# Tuning a nanobody against a CHAP domain-containing protein

The starting design is a 119-residue nanobody that sits on a mostly loop-built surface of its target, a CHAP domain-containing protein from a Flavobacteriales bacterium.

Target sequence: MAWSATDAVKHAEDNAFATSQKKCAGYVKKALVAGGLAAIDCVHARSCGGGLEAQGFTMVMDQNTDTGTYEKGDVVVIESFADPDGEGKLKGSASGHMAIWNGSIWISDFKQSKDVYPGAGYRMAKPAYKVYRNSGK

Starting nanobody: QVQLAETGGGLVQPGGARTLSCAASESTLTLIFMGWYRQAPGKPRELVAEITADGDLYYGDSLKGRFTISRDNAANTVNLQMNNLAPEDTALYYCNAGYSLGSRSVEYWGQGTQVTVSS

Structure prediction before any mutation:
Amino acid sequence: MAWSATDAVKHAEDNAFATSQKKCAGYVKKALVAGGLAAIDCVHARSCGGGLEAQGFTMVMDQNTDTGTYEKGDVVVIESFADPDGEGKLKGSASGHMAIWNGSIWISDFKQSKDVYPGAGYRMAKPAYKVYRNSGK
Amino acid sequence: QVQLAETGGGLVQPGGARTLSCAASESTLTLIFMGWYRQAPGKPRELVAEITADGDLYYGDSLKGRFTISRDNAANTVNLQMNNLAPEDTALYYCNAGYSLGSRSVEYWGQGTQVTVSS
């Protein structure tokens, strides 16, 4: 079926309040299925780029080329990173992160209010990321 | 450059057990995770188990309860205990590790060790 960024984003918005499961990347993956795509086979968010590409996404920006201007349905994939402060006060993430752009904010298991980075550890470490887009083919 | 050395593969009878071990060479990079993937002929590579530097554990969907991963932090080594092995567990088992390099993560893979469960 054809890709619907609108349906994917609606699913993400409706489910942002759900409790996270052991498949923490699953929020965005379920939103993509609601948008008409096949399920992506990846356990960690850091590993989902290939599955996105198989479903018609292409990388359009990375952390070095990001203009801050996104299209509804864009998906960001953030790499894993170690605890940035060395003392464990700010936690890293082995799984990395995924979120979908609703036109105004990034949505994962919660609505992100600042930027692509979902928390203080991310903002300190600034791990690399890629923004993927599916043009509705 | 990190090198990963797998040991413990071989032939095992159905219902048997085996421990795989993976040792990582010394590195100035900060470890993020270590774990195991496997690949049977004609099938995609799949996650078996992973342990993070913080001690969090991840297992493949069909392996819960039979396989246990542990890490010896001092030796930079992970072990995979496999119990109640069946012919469908026959595969090439790869050690995998991710390290932090600036704002990037870098992943390394071992050459793989074969586990064959006879029928």
């Amino acid at each position: 079926m054809a890709w619907s960024a609108t349906d994917a984003v609606k699913h993400a918005e409706d489910n942002a309040f759900a409790t996270s499961q052991k498949k923490c990347a699953g929020y965005v993956k379920k939103a993509l299925v609601a948008g008409g795509l096949a399920a992506i086979d990846c356990v960690h968010a850091r590993s989902c780029g290939g599955g996105l590409e198989a479903q018609g996404f292409t990388m359009v920006m990375d952390q070095n080329t990001d203009t801050g201007t996104y299209e509804k349905g864009d998906v960001v994939v953030i790499e894993s990173f170690a605890d940035p402060d060395g003392e464990g006060k700010l936690k890293g993430s082995a799984s990395g992160h995924m979120a979908i752009w609703n036109g105004s904010i990034w949505i994962s298991d919660f609505k992100q209010s600042k930027d692509v980075y979902p928390g203080a550890g991310y903002r300190m470490a600034k791990p690399a990321y890629k923004v993927y887009r599916n043009s509705g083919k | 450059q990190v090198q990963l050395a797998e040991t413990g593969g071989g032939l095992v009878q159905p219902g048997g057990a085996r421990t795989l071990s993976c040792a990582a060479s010394e590195s100035t990079l900060t470890l993020i995770f270590m774990g195991w993937y496997r690949q049977a002929p004609g099938k995609p590579r799949e996650l078996v188990a992973e342990i993070t530097a913080d001690g969090d554990l991840y297992y493949g969907d069909s392996l819960k309860g039979r396989f246990t991963i542990s890490r010896d932090n001092a030796a930079n080594t992970v072990n995979l205990q496999m119990n109640n092995l069946a012919p469908e567990d026959t595969a090439l088992y790869y050690c995998n590790a991710g390290y932090s390099l600036g704002s990037r993560s870098v992943e390394y893979w071992g050459q793989g060790t074969q586990v064959t469960v006879s029928s």

Numbering runs sequentially along each chain, without an antibody scheme. The nanobody's first binding loop, CDR1, lies against the target's Arg46, Ser80 to Ala82, and Ala94. CDR2 meets His44, Arg46 and Ala94, while CDR3 reaches Arg46, Glu79 and Ala128.

However plausible they look, all structures and outcomes here are computed, not measured. Each candidate is made from, and compared with, the best design so far.

## 1. R104Y

The binder's Arg104 forms a salt bridge with the target's Glu79 and touches Ala128. Does R104Y improve binding, or is it a liability?

Neither: it is predicted to be about neutral, and is not kept. Tyr104 still touches Ala128 and hydrogen-bonds to the target's Gln63, while the binder's Ser103 gains contact with target Pro127. These gains may offset the lost salt bridge.

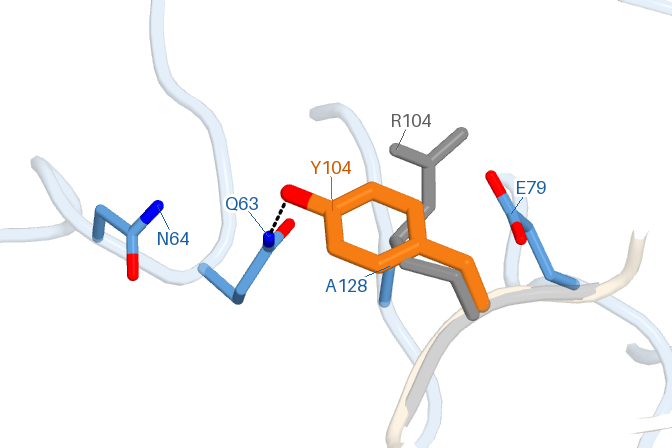
R104Y with the old side chain in gray, the new one in orange, and target residues Gln63, Asn64, Glu79 and Ala128 in blue. Here and below, any dashes link polar atoms that lie close in one sampled model; only those that persist from model to model count as bonds in the text.

## 2. F33H+S105N

The binder's Phe33 rests against target Arg46 and Ala94, and its Ser105 hydrogen-bonds to target Glu79. How would a candidate carrying F33H+S105N fare?

Likely far worse than the starting design. It cannot be placed reliably on the target, so there are no new contacts to read, and neither substitution can be blamed alone.

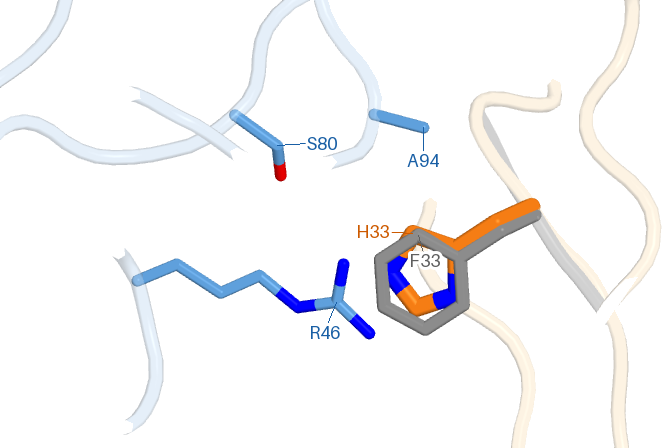
F33H beside the target's Arg46, Ser80 and Ala94.

## 3. I32L

The binder's Ile32 nestles against the target's Ser80, Phe81, Ala82 and Ala94. How would binding shift with I32L?

It is predicted to weaken sharply, and no dependable binding arrangement emerges. Leucine differs only in its branching, so the interface as it stands may have little margin for a change in shape.

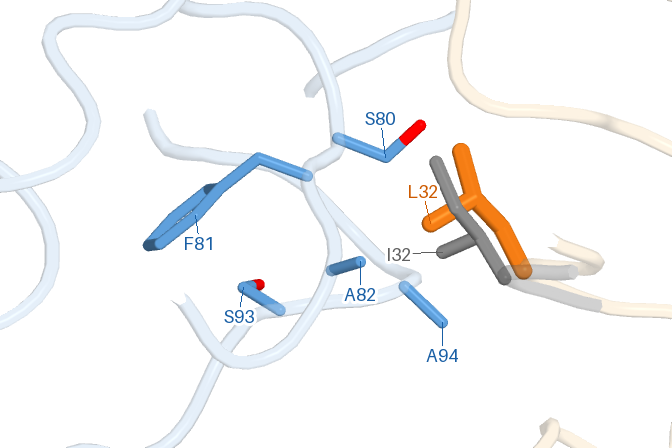
I32L with the target's Ser80, Phe81, Ala82 and Ala94.

## 4. S105V

The binder's Ser105 hydrogen-bonds to the target's Glu79 through both backbone and side chain. What happens to predicted affinity with S105V?

It falls steeply, leaving the nanobody's position uncertain. Valine adds bulk and has no hydroxyl, probably a poor match for the glutamate.

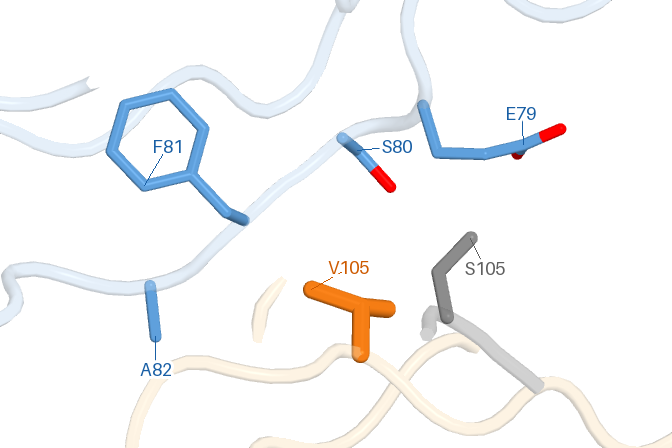
S105V near the target's Glu79, Ser80, Phe81 and Ala82.

## 5. F33M

The binder's Phe33 lays its ring against the target's Arg46 and Ala94. After F33M, how well does the nanobody bind?

Much less well, by prediction, with no convincing complex. Methionine is hydrophobic but flexible, which suggests this spot needs a flat, rigid shape as well as a nonpolar surface.

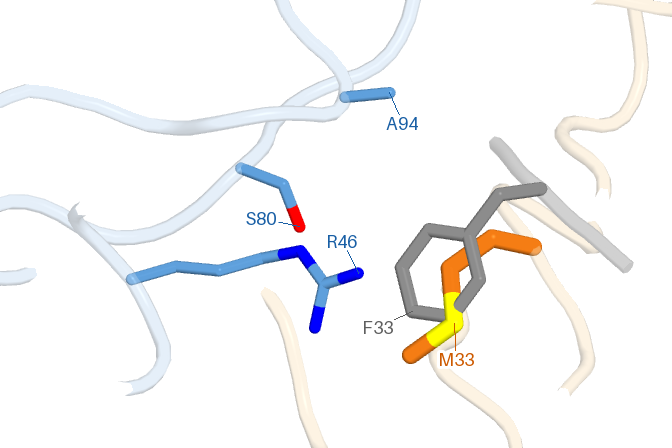
F33M with the target's Arg46, Ser80 and Ala94.

## 6. D54W+Y58W

The binder's Asp54 sits near another negative charge, target Asp83, and its Tyr58 leans on target His44. Does D54W+Y58W improve binding, or is it a liability?

It improves predicted binding, and this candidate becomes the best design so far. Trp54 lies against the target's Asp83, Gly92 and Ser93, and Trp58 covers Val43 as well as His44, though the binder's Glu50 fits less snugly against His44. Relief of charge repulsion and broader contact probably help, but this candidate cannot separate the two substitutions.

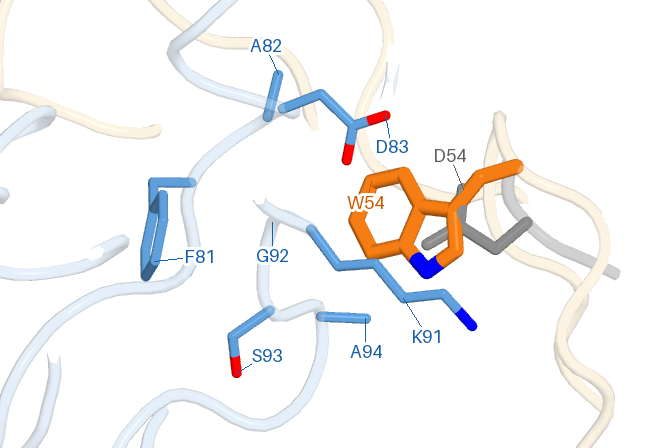
D54W among target residues including Asp83, Gly92 and Ser93.

## 7. F33H+S103G

The binder's Phe33 still meets target Arg46 and Ala94, while its Ser103 touches target Pro127 and shares a backbone hydrogen bond with Ala128. How would F33H+S103G fare against the best design so far?

Likely far worse. His33 touches and hydrogen-bonds to Arg46 but loses Ala94, and Gly103 only grazes the target's Ala125 to Pro127, without the backbone bond. A more polar ring, a floppier CDR3 or both could be responsible.

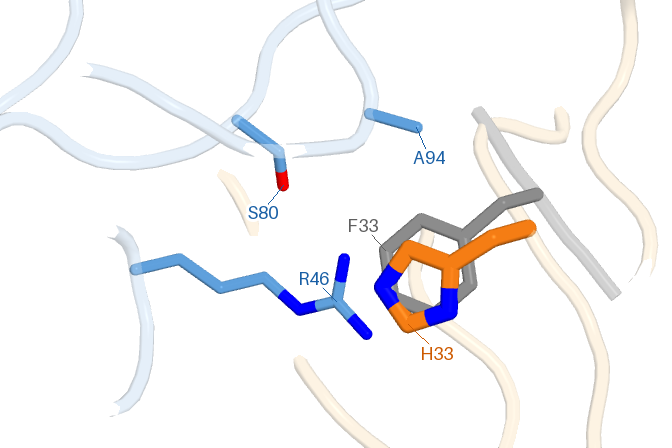
F33H alongside the target's Arg46, Ser80 and Ala94.

## 8. I32L

With both tryptophans in place, the binder's Ile32 still contacts the target's Ser80, Phe81, Ala82 and Ala94. How would binding shift if this design took on I32L?

It is predicted to strengthen, and I32L is carried forward. Leu32 keeps Ser80 to Ala82 and gives up Ala94, while the binder's Arg104 gains close contact with target Glu79.

The same substitution did badly in candidate 3. Perhaps the tryptophans anchor the nanobody well enough for leucine's shape to become useful. A substitution's effect can depend on the rest of the design.

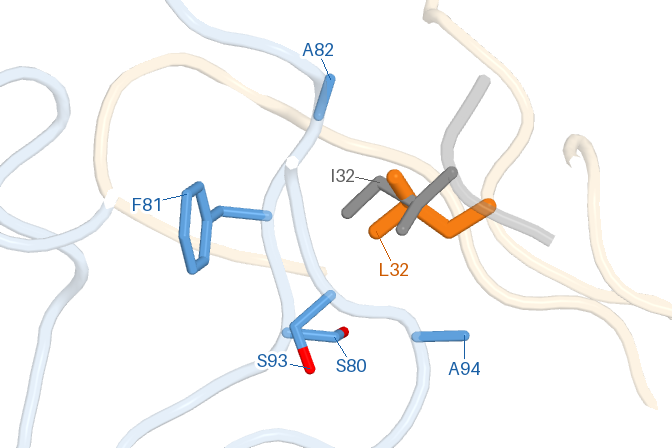
I32L beside the target's Ser80, Phe81, Ala82 and Ala94.

## 9. L31I

The binder's Leu31, in CDR1, makes no lasting contact with the target. What does L31I do to predicted affinity?

Predicted affinity rises, giving a new best design so far. Ile31 has no consistent contact either, so the contacts do not explain the gain. An effect on the loop's shape is one possibility.

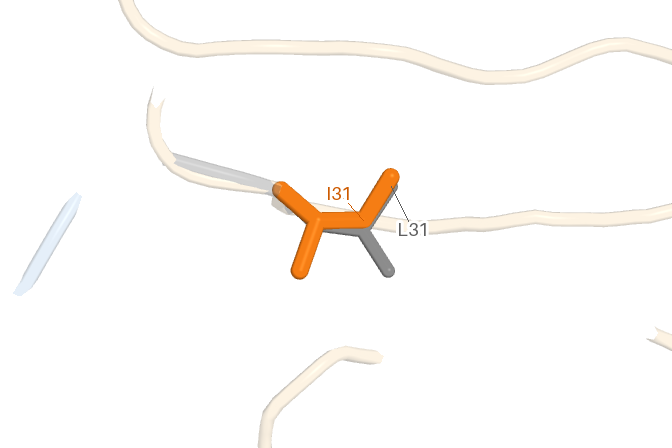
L31I, with no target residue close enough to be drawn.

## 10. S105R

The binder's Ser105 now hydrogen-bonds to the target's Ser80 as well as Glu79. After S105R, how well does the nanobody bind?

It is expected to bind far less well, and its placement becomes unreliable. Arginine might seem a natural partner for Glu79, but it is probably too large here, and it would bring positive charge near the target's Arg46.

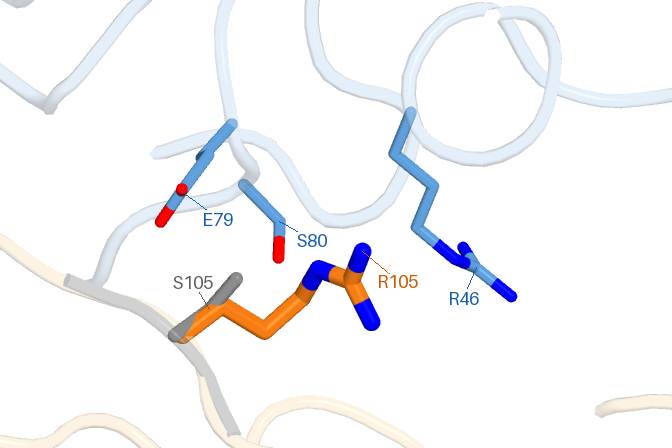
S105R overlaid on the earlier design's pose, with the target's Arg46, Glu79 and Ser80.

## 11. W54D

The binder's Trp54 now spreads over the target's Ala82, Asp83 and Gly92 to Ala94, and hydrogen-bonds to Asp83. Does W54D help binding or hurt it?

It is a large predicted liability. Those contacts vanish and Asp54 again faces the like charge of Asp83, although the binder's Glu50 settles back against target His44. Because Trp58 stays, this reversal shows that Trp54 matters in its own right, probably by both covering surface and avoiding repulsion.

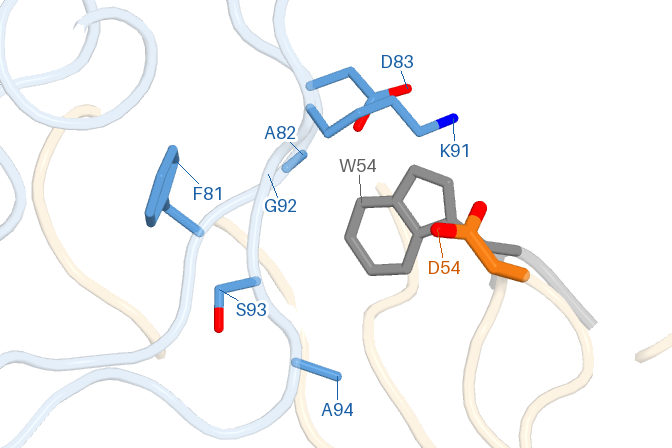
W54D among target residues including Ala82, Asp83, Gly92, Ser93 and Ala94.

## 12. S105T

The binder's Ser105 offers its hydroxyl to the target's Glu79 and Ser80. Were the nanobody to carry S105T, how would it fare?

Likely worse than the best design so far. Thr105 hydrogen-bonds to Ser80 and keeps the backbone bond to Glu79, but loses the side-chain bond to it. The salt bridge from binder Glu107 to target Arg46 also goes, so the extra methyl group may nudge CDR3 out of position.

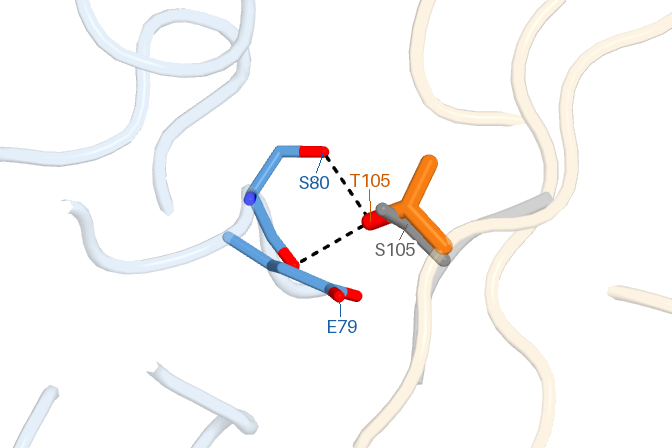
S105T with the target's Glu79 and Ser80.

## 13. S105Q

S105Q puts a longer polar side chain where the binder's serine meets target Glu79 and Ser80. How would binding shift?

It would weaken, according to the prediction. Gln105 touches the target's Arg46 and Glu79, hydrogen-bonds to Ser80 and retains the backbone bond to Glu79. As with threonine, however, the side-chain bond to Glu79 and the binder's Glu107 salt bridge are lost, which apparently outweighs the added contact.

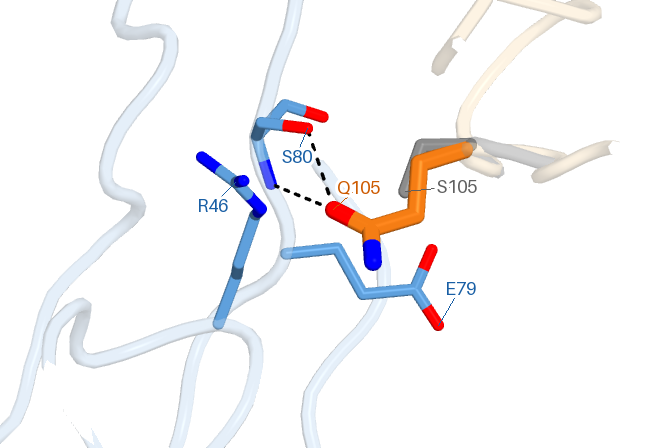
S105Q with the target's Arg46, Glu79 and Ser80.

## 14. L32F

The binder's Leu32 fits against the target's Ser80, Phe81 and Ala82. How does predicted affinity change with L32F?

It drops sharply, and no trustworthy complex results. Isoleucine and leucine can each be accommodated here in the right setting, so the aromatic ring is probably too bulky.

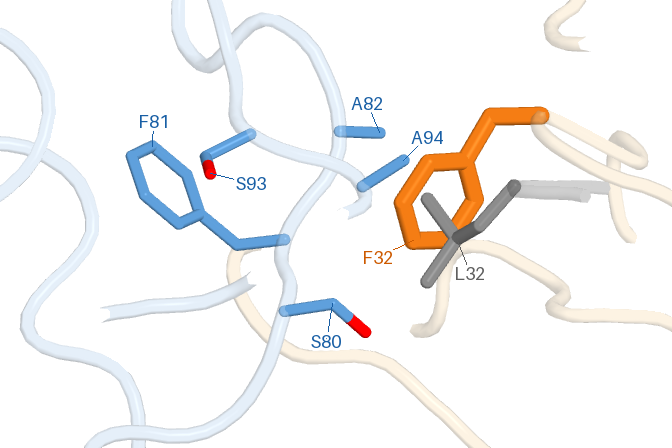
L32F near the target's Ser80, Phe81, Ala82 and Ala94.

## 15. E50I

The binder's Glu50 hydrogen-bonds to the target's His44 and forms a salt bridge with Arg46. After E50I, how well does the nanobody bind?

Far less well, in the model, with no clear position on the target. Isoleucine can make neither interaction, which likely leaves these polar target residues poorly partnered.

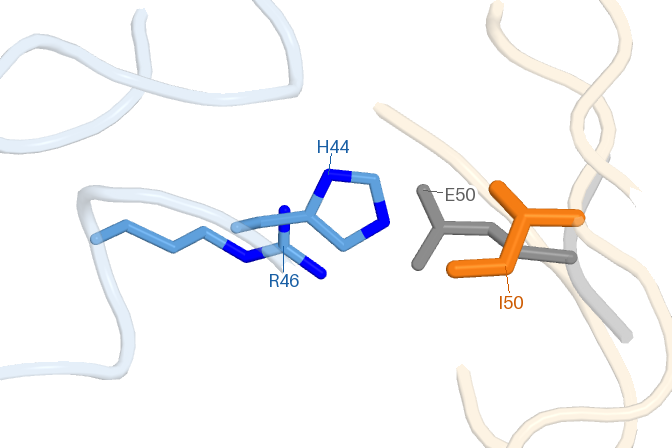
E50I beside the target's His44 and Arg46.

## 16. F33Q+S105L

The binder's Phe33 contacts target Arg46 and Ala94, and its Ser105 bonds to target Glu79 and Ser80. Is F33Q+S105L an improvement or a liability?

It is a severe predicted liability, and the binding arrangement is left in doubt. Losing the ring and losing the hydroxyl could each hurt, as earlier candidates suggest, but their shares cannot be separated here.

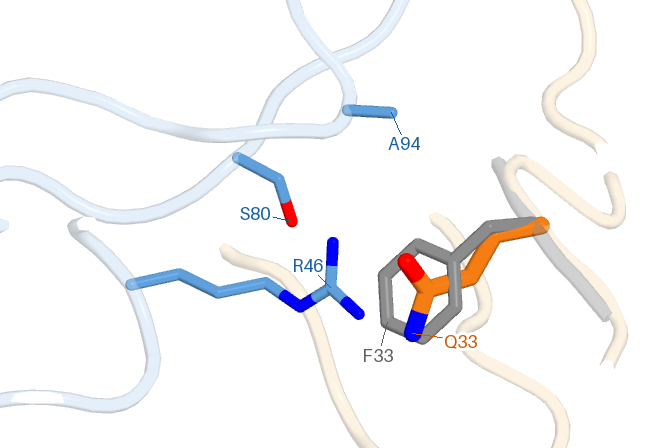
F33Q overlaid on the earlier design's pose, with the target's Arg46, Ser80 and Ala94.

## What this target wants

The best design overall is candidate 9, carrying L31I+I32L+D54W+Y58W. It is predicted to bind far better than the starting design, and its interface is modelled with confidence.

Final nanobody: QVQLAETGGGLVQPGGARTLSCAASESTLTILFMGWYRQAPGKPRELVAEITAWGDLWYGDSLKGRFTISRDNAANTVNLQMNNLAPEDTALYYCNAGYSLGSRSVEYWGQGTQVTVSS

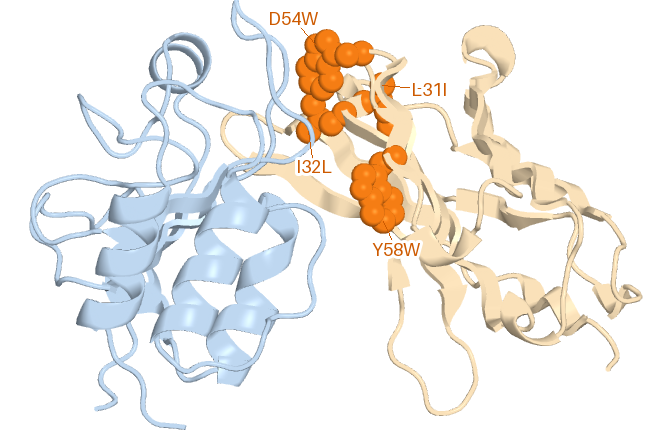
The final complex, with the target in pale blue, the binder in pale orange and the side chains that differ from the start as orange spheres.

The predictions favor tryptophan at binder position 54, covering the target's loops around Asp83 and Gly92. Tryptophan at 58 lies over target Val43 and His44, though its own contribution is untested. In CDR1, they favor phenylalanine at 33 against target Arg46 and Ala94, and a medium-sized aliphatic side chain at 32, with leucine preferred only once the tryptophans are present. Isoleucine at 31 helps for reasons the contacts do not show.

On the polar side, the predictions favor glutamate at binder position 50, facing target His44 and Arg46, and a small serine at 105, facing target Glu79 and Ser80. Position 104 is more forgiving, accepting tyrosine for arginine. The changes to avoid are a negative charge at 54, an aromatic ring at 32, a flexible or polar replacement at 33, a hydrophobic replacement at 50, and anything larger than serine at 105.